# A minibinder for a putative 3-methyladenine DNA glycosylase

The binder covered a stretch of β-strands, with flanking loops and helices, on a putative 3-methyladenine DNA glycosylase from Bacillota. This surface mixed aromatic and aliphatic side chains with polar and charged ones. The 63-residue binder met it with two helices, two strands and a loop. All structures and shifts in binding described here were computed, not measured.

Target sequence: MRDTVTVARDLIGKYICHTVNEQQLICRITETEAYTGVLDKACHAYGNRRTNRTEALYLSGGHAYVFLIYGMYYCMNIVTEPQNTPCAVLLRGCEPISPLETLSQNRYKKSYNELNSYQKKNFSNGPGKLAKALAITKNQNKMSLLQNDFFLFEKENDTPPHICVSARINIDYAEEYALKPWRFFEAQ

Starting binder sequence: MAERTVSTFIELTGLAYREARTPEEIREVERTIDLLRGMRVFDVHGRVFARASLAAVEAALSR

In silico complex, binder last:
């Protein structure tokens, strides 16, 4: 079993599919962060904090942890460790792949061909943005990513991505854990 | 099982291909078909547990 930090790195360049109304919403993962459980001051389960909200983190690896932030945005995480070891990878960014029209309607309520270059560049380069494009809501919380309509895949013979590493974003409150190199993203 | 994940994906892709009418719709489905040609479904631990059958992919491309 690969550890959470390794999974976060290995998911760069892989694909997530969520099928909604028989449309296969596909994005390519370009940015992730690892959250390493009860000792990680940035993790929702820091100090073994098990609440109704964090319960999904305690599921076995391969389940989704989806939560609402600011009353506006869903954040999609993938649980990575055995049951009762609450670690996850946050999906922070992705490339929209197919179908672009449906992804655009979800994200912007506009046709893809009506988007300007700023909108195309910023389509899904944030966790709330990608969740909106993929139609990920509380309904996916605690779902296995081994479903017919919700799963991960890779493309055989794909070009390996150039992966960059940095500290995680917006976690200054996490003290020494704010400096951990647990953010992975694809170089342009 | 994972085999059903791939077979369901192929069926939905084939349906979309047969129903596509506009150039934009056709391009969208062709992108999906391209992904399908090398598709390997994997779990969070990196185990590949299903692949798209070449025969099934070619069937999805037929008219």
């Amino acid at each position: 079993m690969r550890d959470t930090v390794t999974v976060a790195r290995d998911l760069i360049g892989k694909y997530i599919c969520h099928t909604v109304n028989e449309q296969q919403l596909i994005c390519r993962i370009t940015e992730t962060e690892a959250y390493t459980g009860v000792l990680d001051k940035a993790c929702h389960a820091y100090g073994n904090r098990r609440t109704n909200r964090t319960e999904a983190l305690y599921l076995s690896g391969g389940h989704a942890y989806v939560f609402l932030i600011y009353g506006m945005y869903y954040c999609m995480n993938i649980v990575t460790e055995p049951q009762n070891t609450p670690c996850a990878v946050l999906l922070r960014g992705c490339e929209p792949i197919s179908p672009l029209e449906t992804l655009s309607q979800n994200r912007y309520k506009k046709s893809y061909n009506e988007l300007n270059s700023y909108q195309k560049k910023n389509f899904s380069n944030g966790p709330g943005k990608l969740a909106k494009a993929l139609a990920i809501t509380k309904n996916q919380n605690k779902m296995s990513l081994l479903q017919n309509d919700f799963f991960l895949f890779e493309k055989e013979n794909d070009t390996p991505p150039h992966i960059c590493v940095s500290a995680r974003i917006n976690i200054d409150y996490a003290e020494e854990y704010a400096l951990k190199p647990w953010r992975f993203f694809e170089a342009q | 099982m994972a085999e059903r994940t791939v077979s369901t994906f192929i069926e939905l892709t084939g349906l979309a291909y047969r129903e596509a009418r506009t150039p934009e719709e056709i391009r969208e489905v062709e992108r999906t078909i391209d992904l399908l040609r090398g598709m390997r479904v994997f779990d969070v631990h990196g185990r590949v547990f299903a692949r798209a059958s070449l025969a099934a992919v070619e069937a999805a491309l037929s008219r």

Each variant was built on the best design so far, and its changes were kept only where stated.

## T8K/D43L

Against the target, the T8K/D43L form was predicted to perform on a par with the starting design. Lys8 in helix 1 and Leu43 in the loop rested against target Asn148 and Leu146, respectively, which the old residues had only grazed. Closer contact brought no evident benefit.

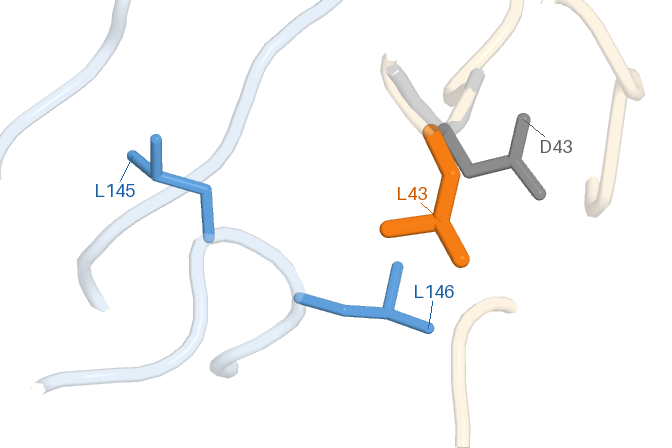
D43L beside target Leu145 and Leu146, with the old side chain gray, the new one orange and target residues blue. Here and below, any dashes link polar atoms that lie close in one sampled model; the description keeps to bonds found in a majority of the models.

## R4E/E24Q

In this model, R4E/E24Q appeared to leave the binder better at binding the target. In helix 1, Glu4 hydrogen-bonded to target Asn148, which Arg4 had hardly reached. Binder Gln24, in helix 2, remained peripheral, brushing target Leu100, Tyr112 and Asn113. The new hydrogen bond may have helped, but neither change was tested alone. Both were carried forward.

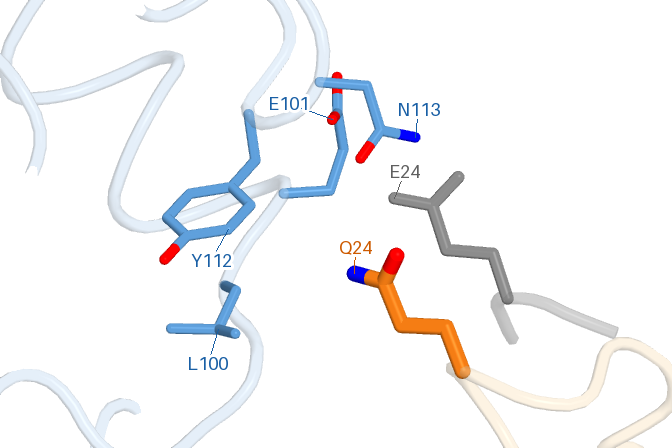
E24Q near target Leu100, Glu101, Tyr112 and Asn113.

## F9L/T13K

Note that F9L/T13K was expected to weaken the complex greatly. In helix 1, Phe9 had lain against target Gln24, Ile26 and Phe151, whereas Leu9 only skimmed Asn148. Lys13, like Thr13, made little contact. The binder shifted and lost hydrogen bonds to target Asn148, possibly because the ring had helped seat the helix.

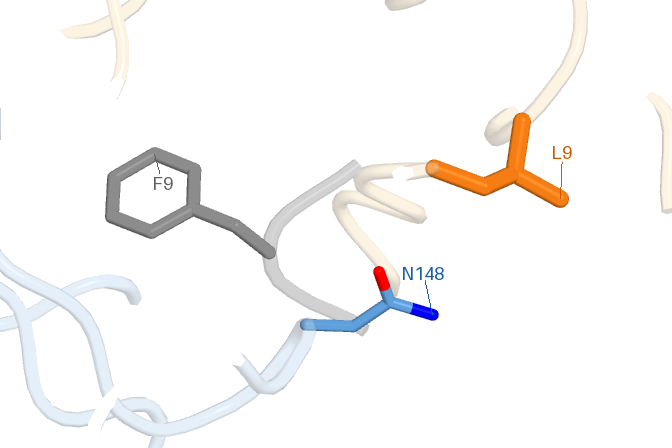
F9L near target Asn148, with the old binder laid onto the new pose.

## M1H/E4K

M1H/E4K was a probable wash in predicted binding. The binder's first residue stayed marginal, and Lys4 kept contact with target Asn148 but lost the hydrogen bond. That bond therefore seemed dispensable, although new ones to target Gln24 may have compensated.

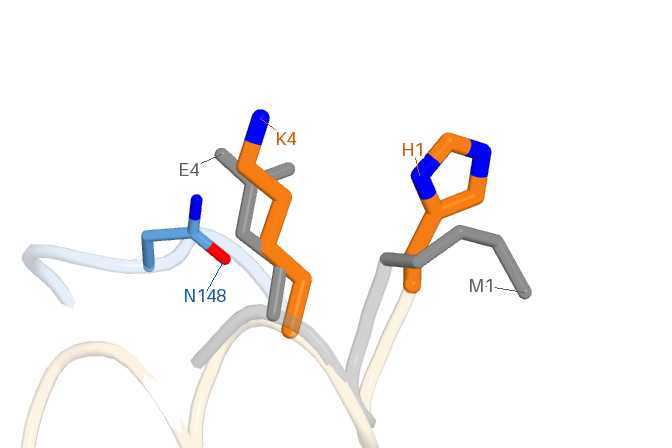
E4K and M1H beside target Asn148.

## V41I

The change modeled here was V41I, and it appeared to leave binding unaffected. Both residues sat against target Phe151 from strand 1, so the extra carbon found no new partner.

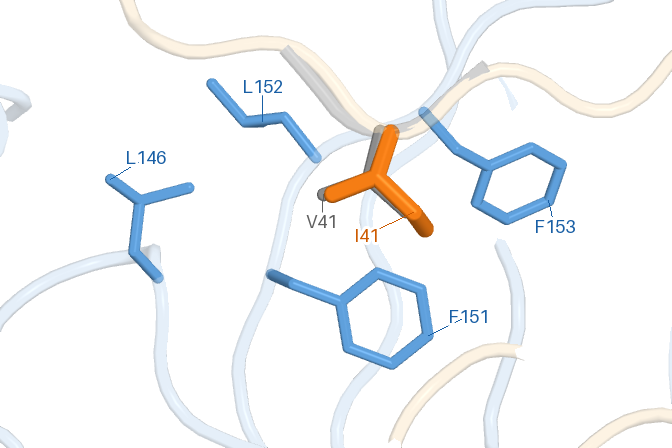
V41I among target Leu146, Phe151, Leu152 and Phe153.

## R51D

With R51D in the binder, the complex was predicted to be less stable. Arg51, in strand 2, had formed a salt bridge with target Glu156, while Asp51 made no lasting contact. Replacing a long positive side chain with a short negative one probably removed a useful attraction.

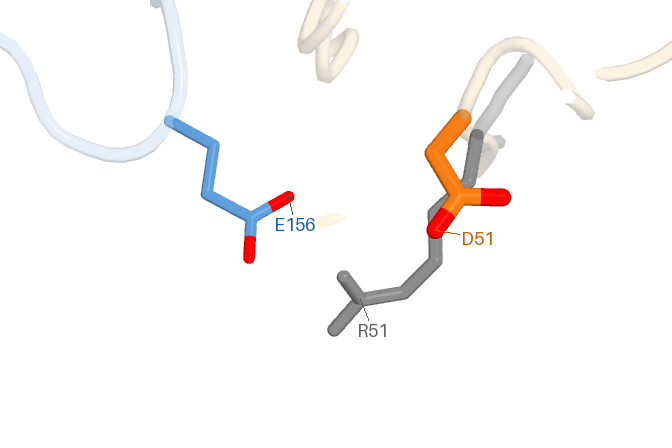
R51D near target Glu156.

## G38Y

The G38Y form was computed to perform about as well as the best design so far. At the end of helix 2, Tyr38 added contact with target Lys155 and kept glycine's backbone hydrogen bond to Glu156, an interaction that needs no side chain.

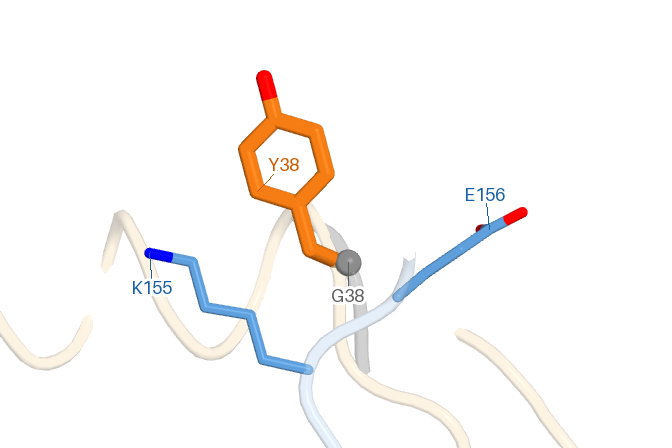
G38Y beside target Lys155 and Glu156.

## F42I

In the model, F42I appeared to improve binding. Ile42, in strand 1, retained the backbone hydrogen bond with target Leu152 and the contacts with Lys14, Phe153 and Glu154, but no longer reached Leu11. Binder His45 gained a hydrogen bond to the backbone of target Arg2. Because β-branched residues favor strands, isoleucine may have steadied the backbone pairing. The change was kept.

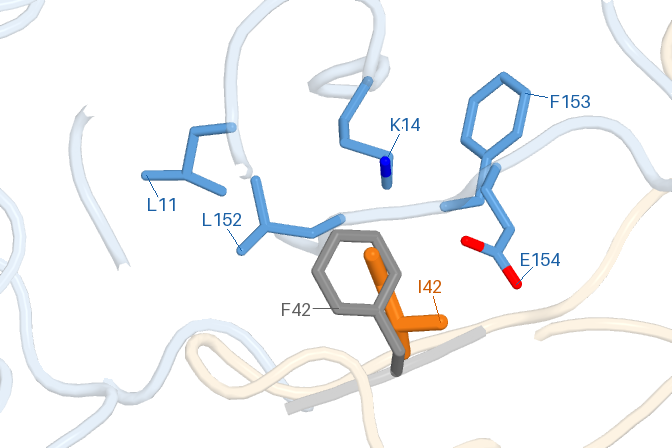
F42I among target Leu11, Lys14, Leu152, Phe153 and Glu154.

## F9Y/G38S

F9Y/G38S was expected to make the complex much weaker. Tyr9 still met target Gln24, Ile26 and Phe151 but lost Cys17. Ser38 kept the backbone bond and touched target Lys155, whose salt bridge with binder Asp34 disappeared. A hydroxyl is costly to bury among nonpolar groups, which made Tyr9 a plausible cause, though it was not tested alone.

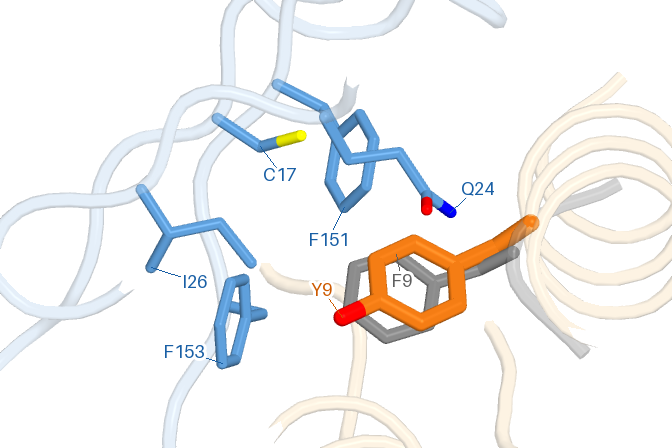
F9Y among target Cys17, Gln24, Ile26, Phe151 and Phe153.

## M1Q/V41L

For M1Q/V41L, the prediction was probably no difference in binding. Gln1 scarcely met the target, much like Met1, and Leu41 took over valine's contact with target Phe151. Position 41 seemed to accept several aliphatic shapes.

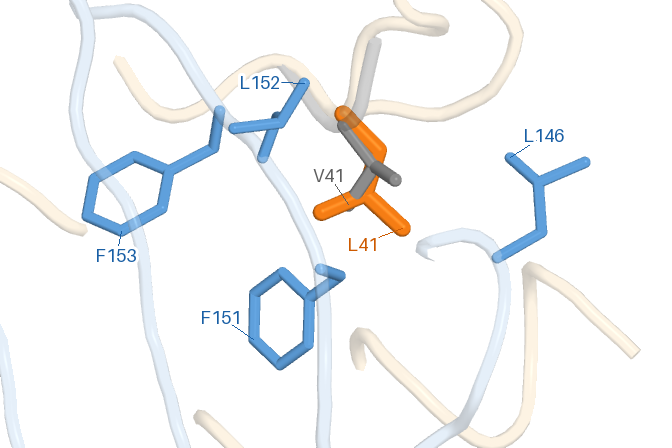
V41L among target Leu146, Phe151, Leu152 and Phe153.

## E28D

When E28D was modeled, it appeared to enhance binding. In helix 2, Glu28 had lain against target Pro99 and Leu100 and hydrogen-bonded to the Leu100 backbone. Asp28 did the same and also bonded to the backbone of Glu101. The shorter side chain probably placed its carboxylate better at the start of this target helix, where backbone NH groups lack partners. The change was carried forward.

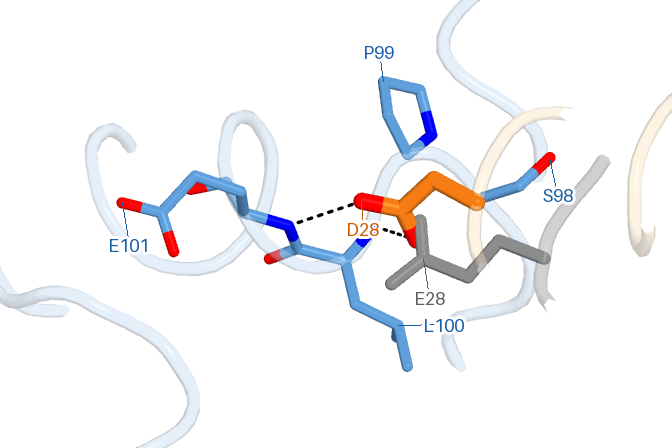
E28D beside target Ser98, Pro99, Leu100 and Glu101.

## R31V

Once the binder acquired R31V, the complex was predicted to be about as stable as before. Arg31, in helix 2, had leaned on target Leu100, and Val31 met Ser98 instead. Neither length nor charge seemed essential here.

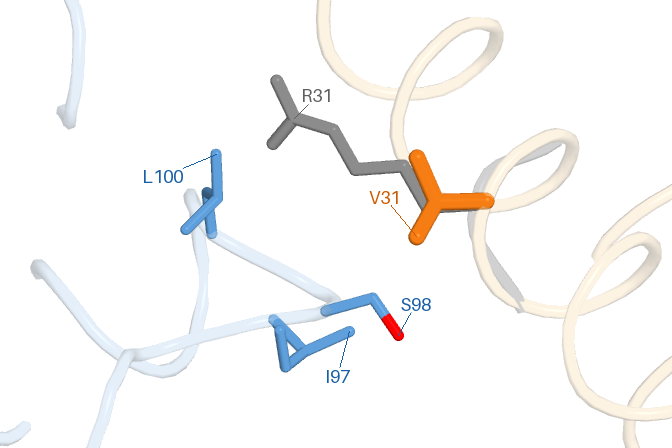
R31V near target Ile97, Ser98 and Leu100.

## F9L/L12M

Against the target, the F9L/L12M form was predicted to perform worse than the best design so far. Met12 preserved the helix 1 contacts with target Glu22 and Gln24. Leu9 kept only Gln24, losing Cys17, Ile26 and Phe151, which suggested that the missing ring was the larger problem.

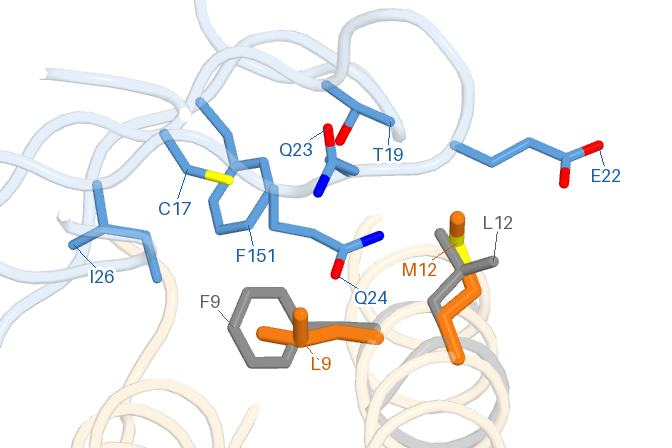
F9L and L12M with target residues including Cys17, Glu22, Gln24, Ile26 and Phe151.

## V44K

In this model, V44K appeared to leave the binder far worse at binding. Val44, in the loop, had nestled against target Gly62 and Ile78. Lys44 met Gly61 instead, and binder His45 lost its hydrogen bond to the backbone of target Thr80. A long, charged side chain probably could not fit this small nonpolar site.

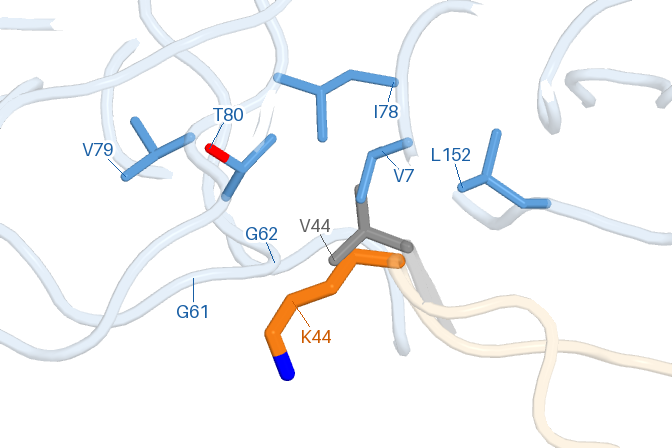
V44K with target residues including Gly61, Gly62, Ile78 and Thr80.

## G38K

Note that G38K was expected to leave the strength of the complex essentially unchanged. Lys38 kept the backbone bond to target Glu156 and touched Lys155, while binder Asp34 lost its salt bridge to Lys155. Losing that same bridge was thus unlikely to explain the F9Y/G38S result.

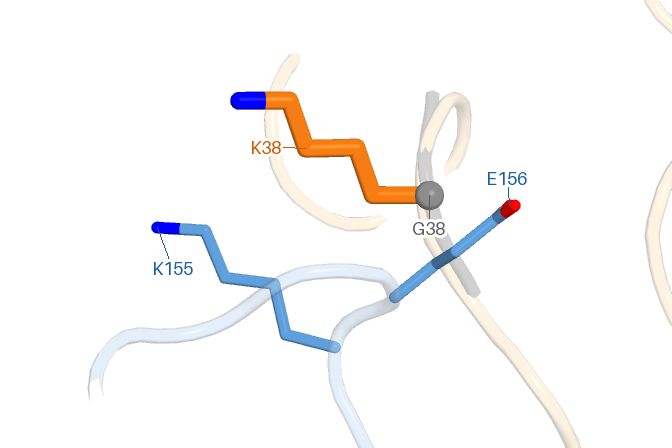
G38K beside target Lys155 and Glu156.

## E4R/M39L

E4R/M39L came out as a probable tie in computed binding. Arg4, like Glu4, lay against target Asn148. In strand 1, Leu39 held on to target Phe153 but gave up methionine's contact with Phe151. Restoring arginine at no clear cost cast doubt on Glu4 as the source of the R4E/E24Q gain.

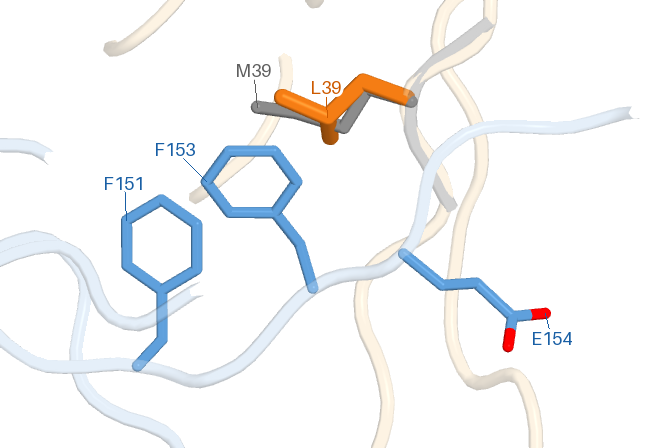
M39L near target Phe151, Phe153 and Glu154.

## T13L

The change modeled in this case was T13L, and it appeared to impair binding. The Thr13 hydroxyl had hydrogen-bonded to target Gln24, whereas nonpolar Leu13 only brushed it. Losing that polar pairing was the likely cost.

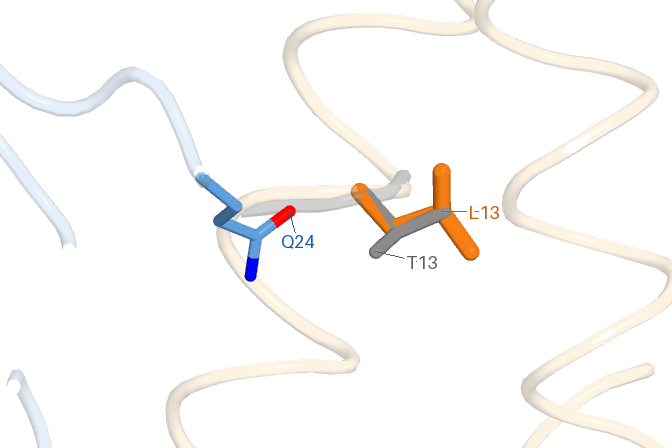
T13L beside target Gln24.

## F9L

With F9L alone, the complex was predicted to be less stable. Leu9 again kept target Gln24 but lost Cys17, Ile26 and Phe151, and binder Met39 also parted from Phe151. Leucine apparently could not span the patch as the ring had, and this change alone could account for the F9L/L12M result.

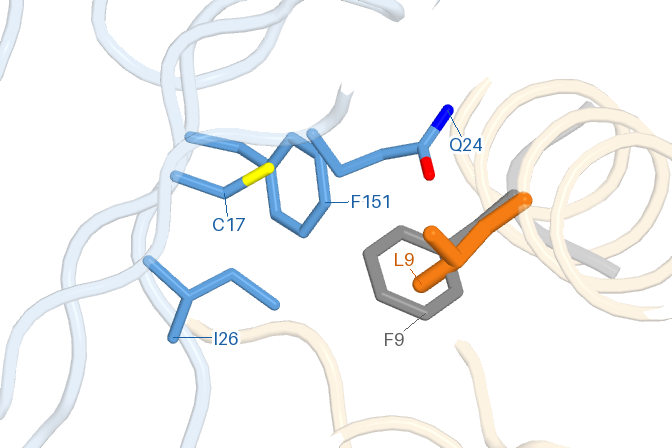
F9L among target Cys17, Gln24, Ile26 and Phe151.

## The design with R4E/E24Q/E28D/F42I

The best design overall carried R4E/E24Q/E28D/F42I. It was predicted to bind far better than the starting design, and its interface was modeled with confidence.

Final binder sequence: MAEETVSTFIELTGLAYREARTPQEIRDVERTIDLLRGMRVIDVHGRVFARASLAAVEAALSR

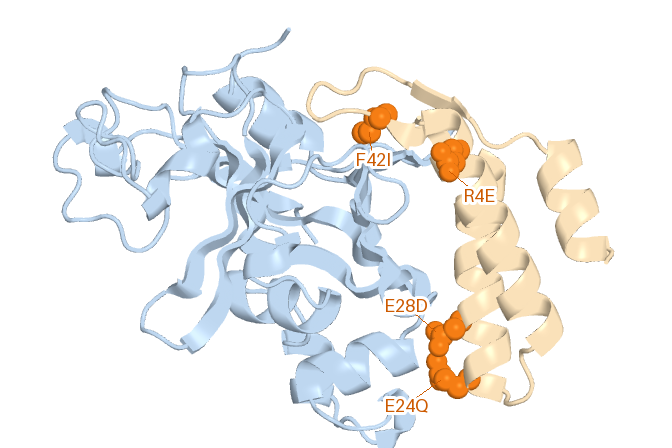
The whole final complex, with the target pale blue, the binder pale orange and side chains that differ from the start as orange spheres.

## What this target wants from a binder

In helix 1, the predictions favored phenylalanine at position 9, covering target Cys17, Ile26 and Phe151, and threonine at position 13 as a hydrogen-bond partner for target Gln24. In helix 2, they preferred aspartate to glutamate at position 28, facing the backbone of target Leu100 and Glu101.

Along the strands and loop, they favored isoleucine over phenylalanine at position 42, where the backbone paired with target Leu152. Position 44 suited a small nonpolar residue against target Ile78, and position 51 a positive one near target Glu156. Binder positions 31, 38 and 41 tolerated substitution, as did 1, 4, 8, 39 and 43 in paired changes.

The predictions argued against leucine at positions 9 and 13, lysine at 44, aspartate at 51 and, less certainly, tyrosine at 9. Simply adding contact at positions 8, 38 or 43 brought no predicted gain.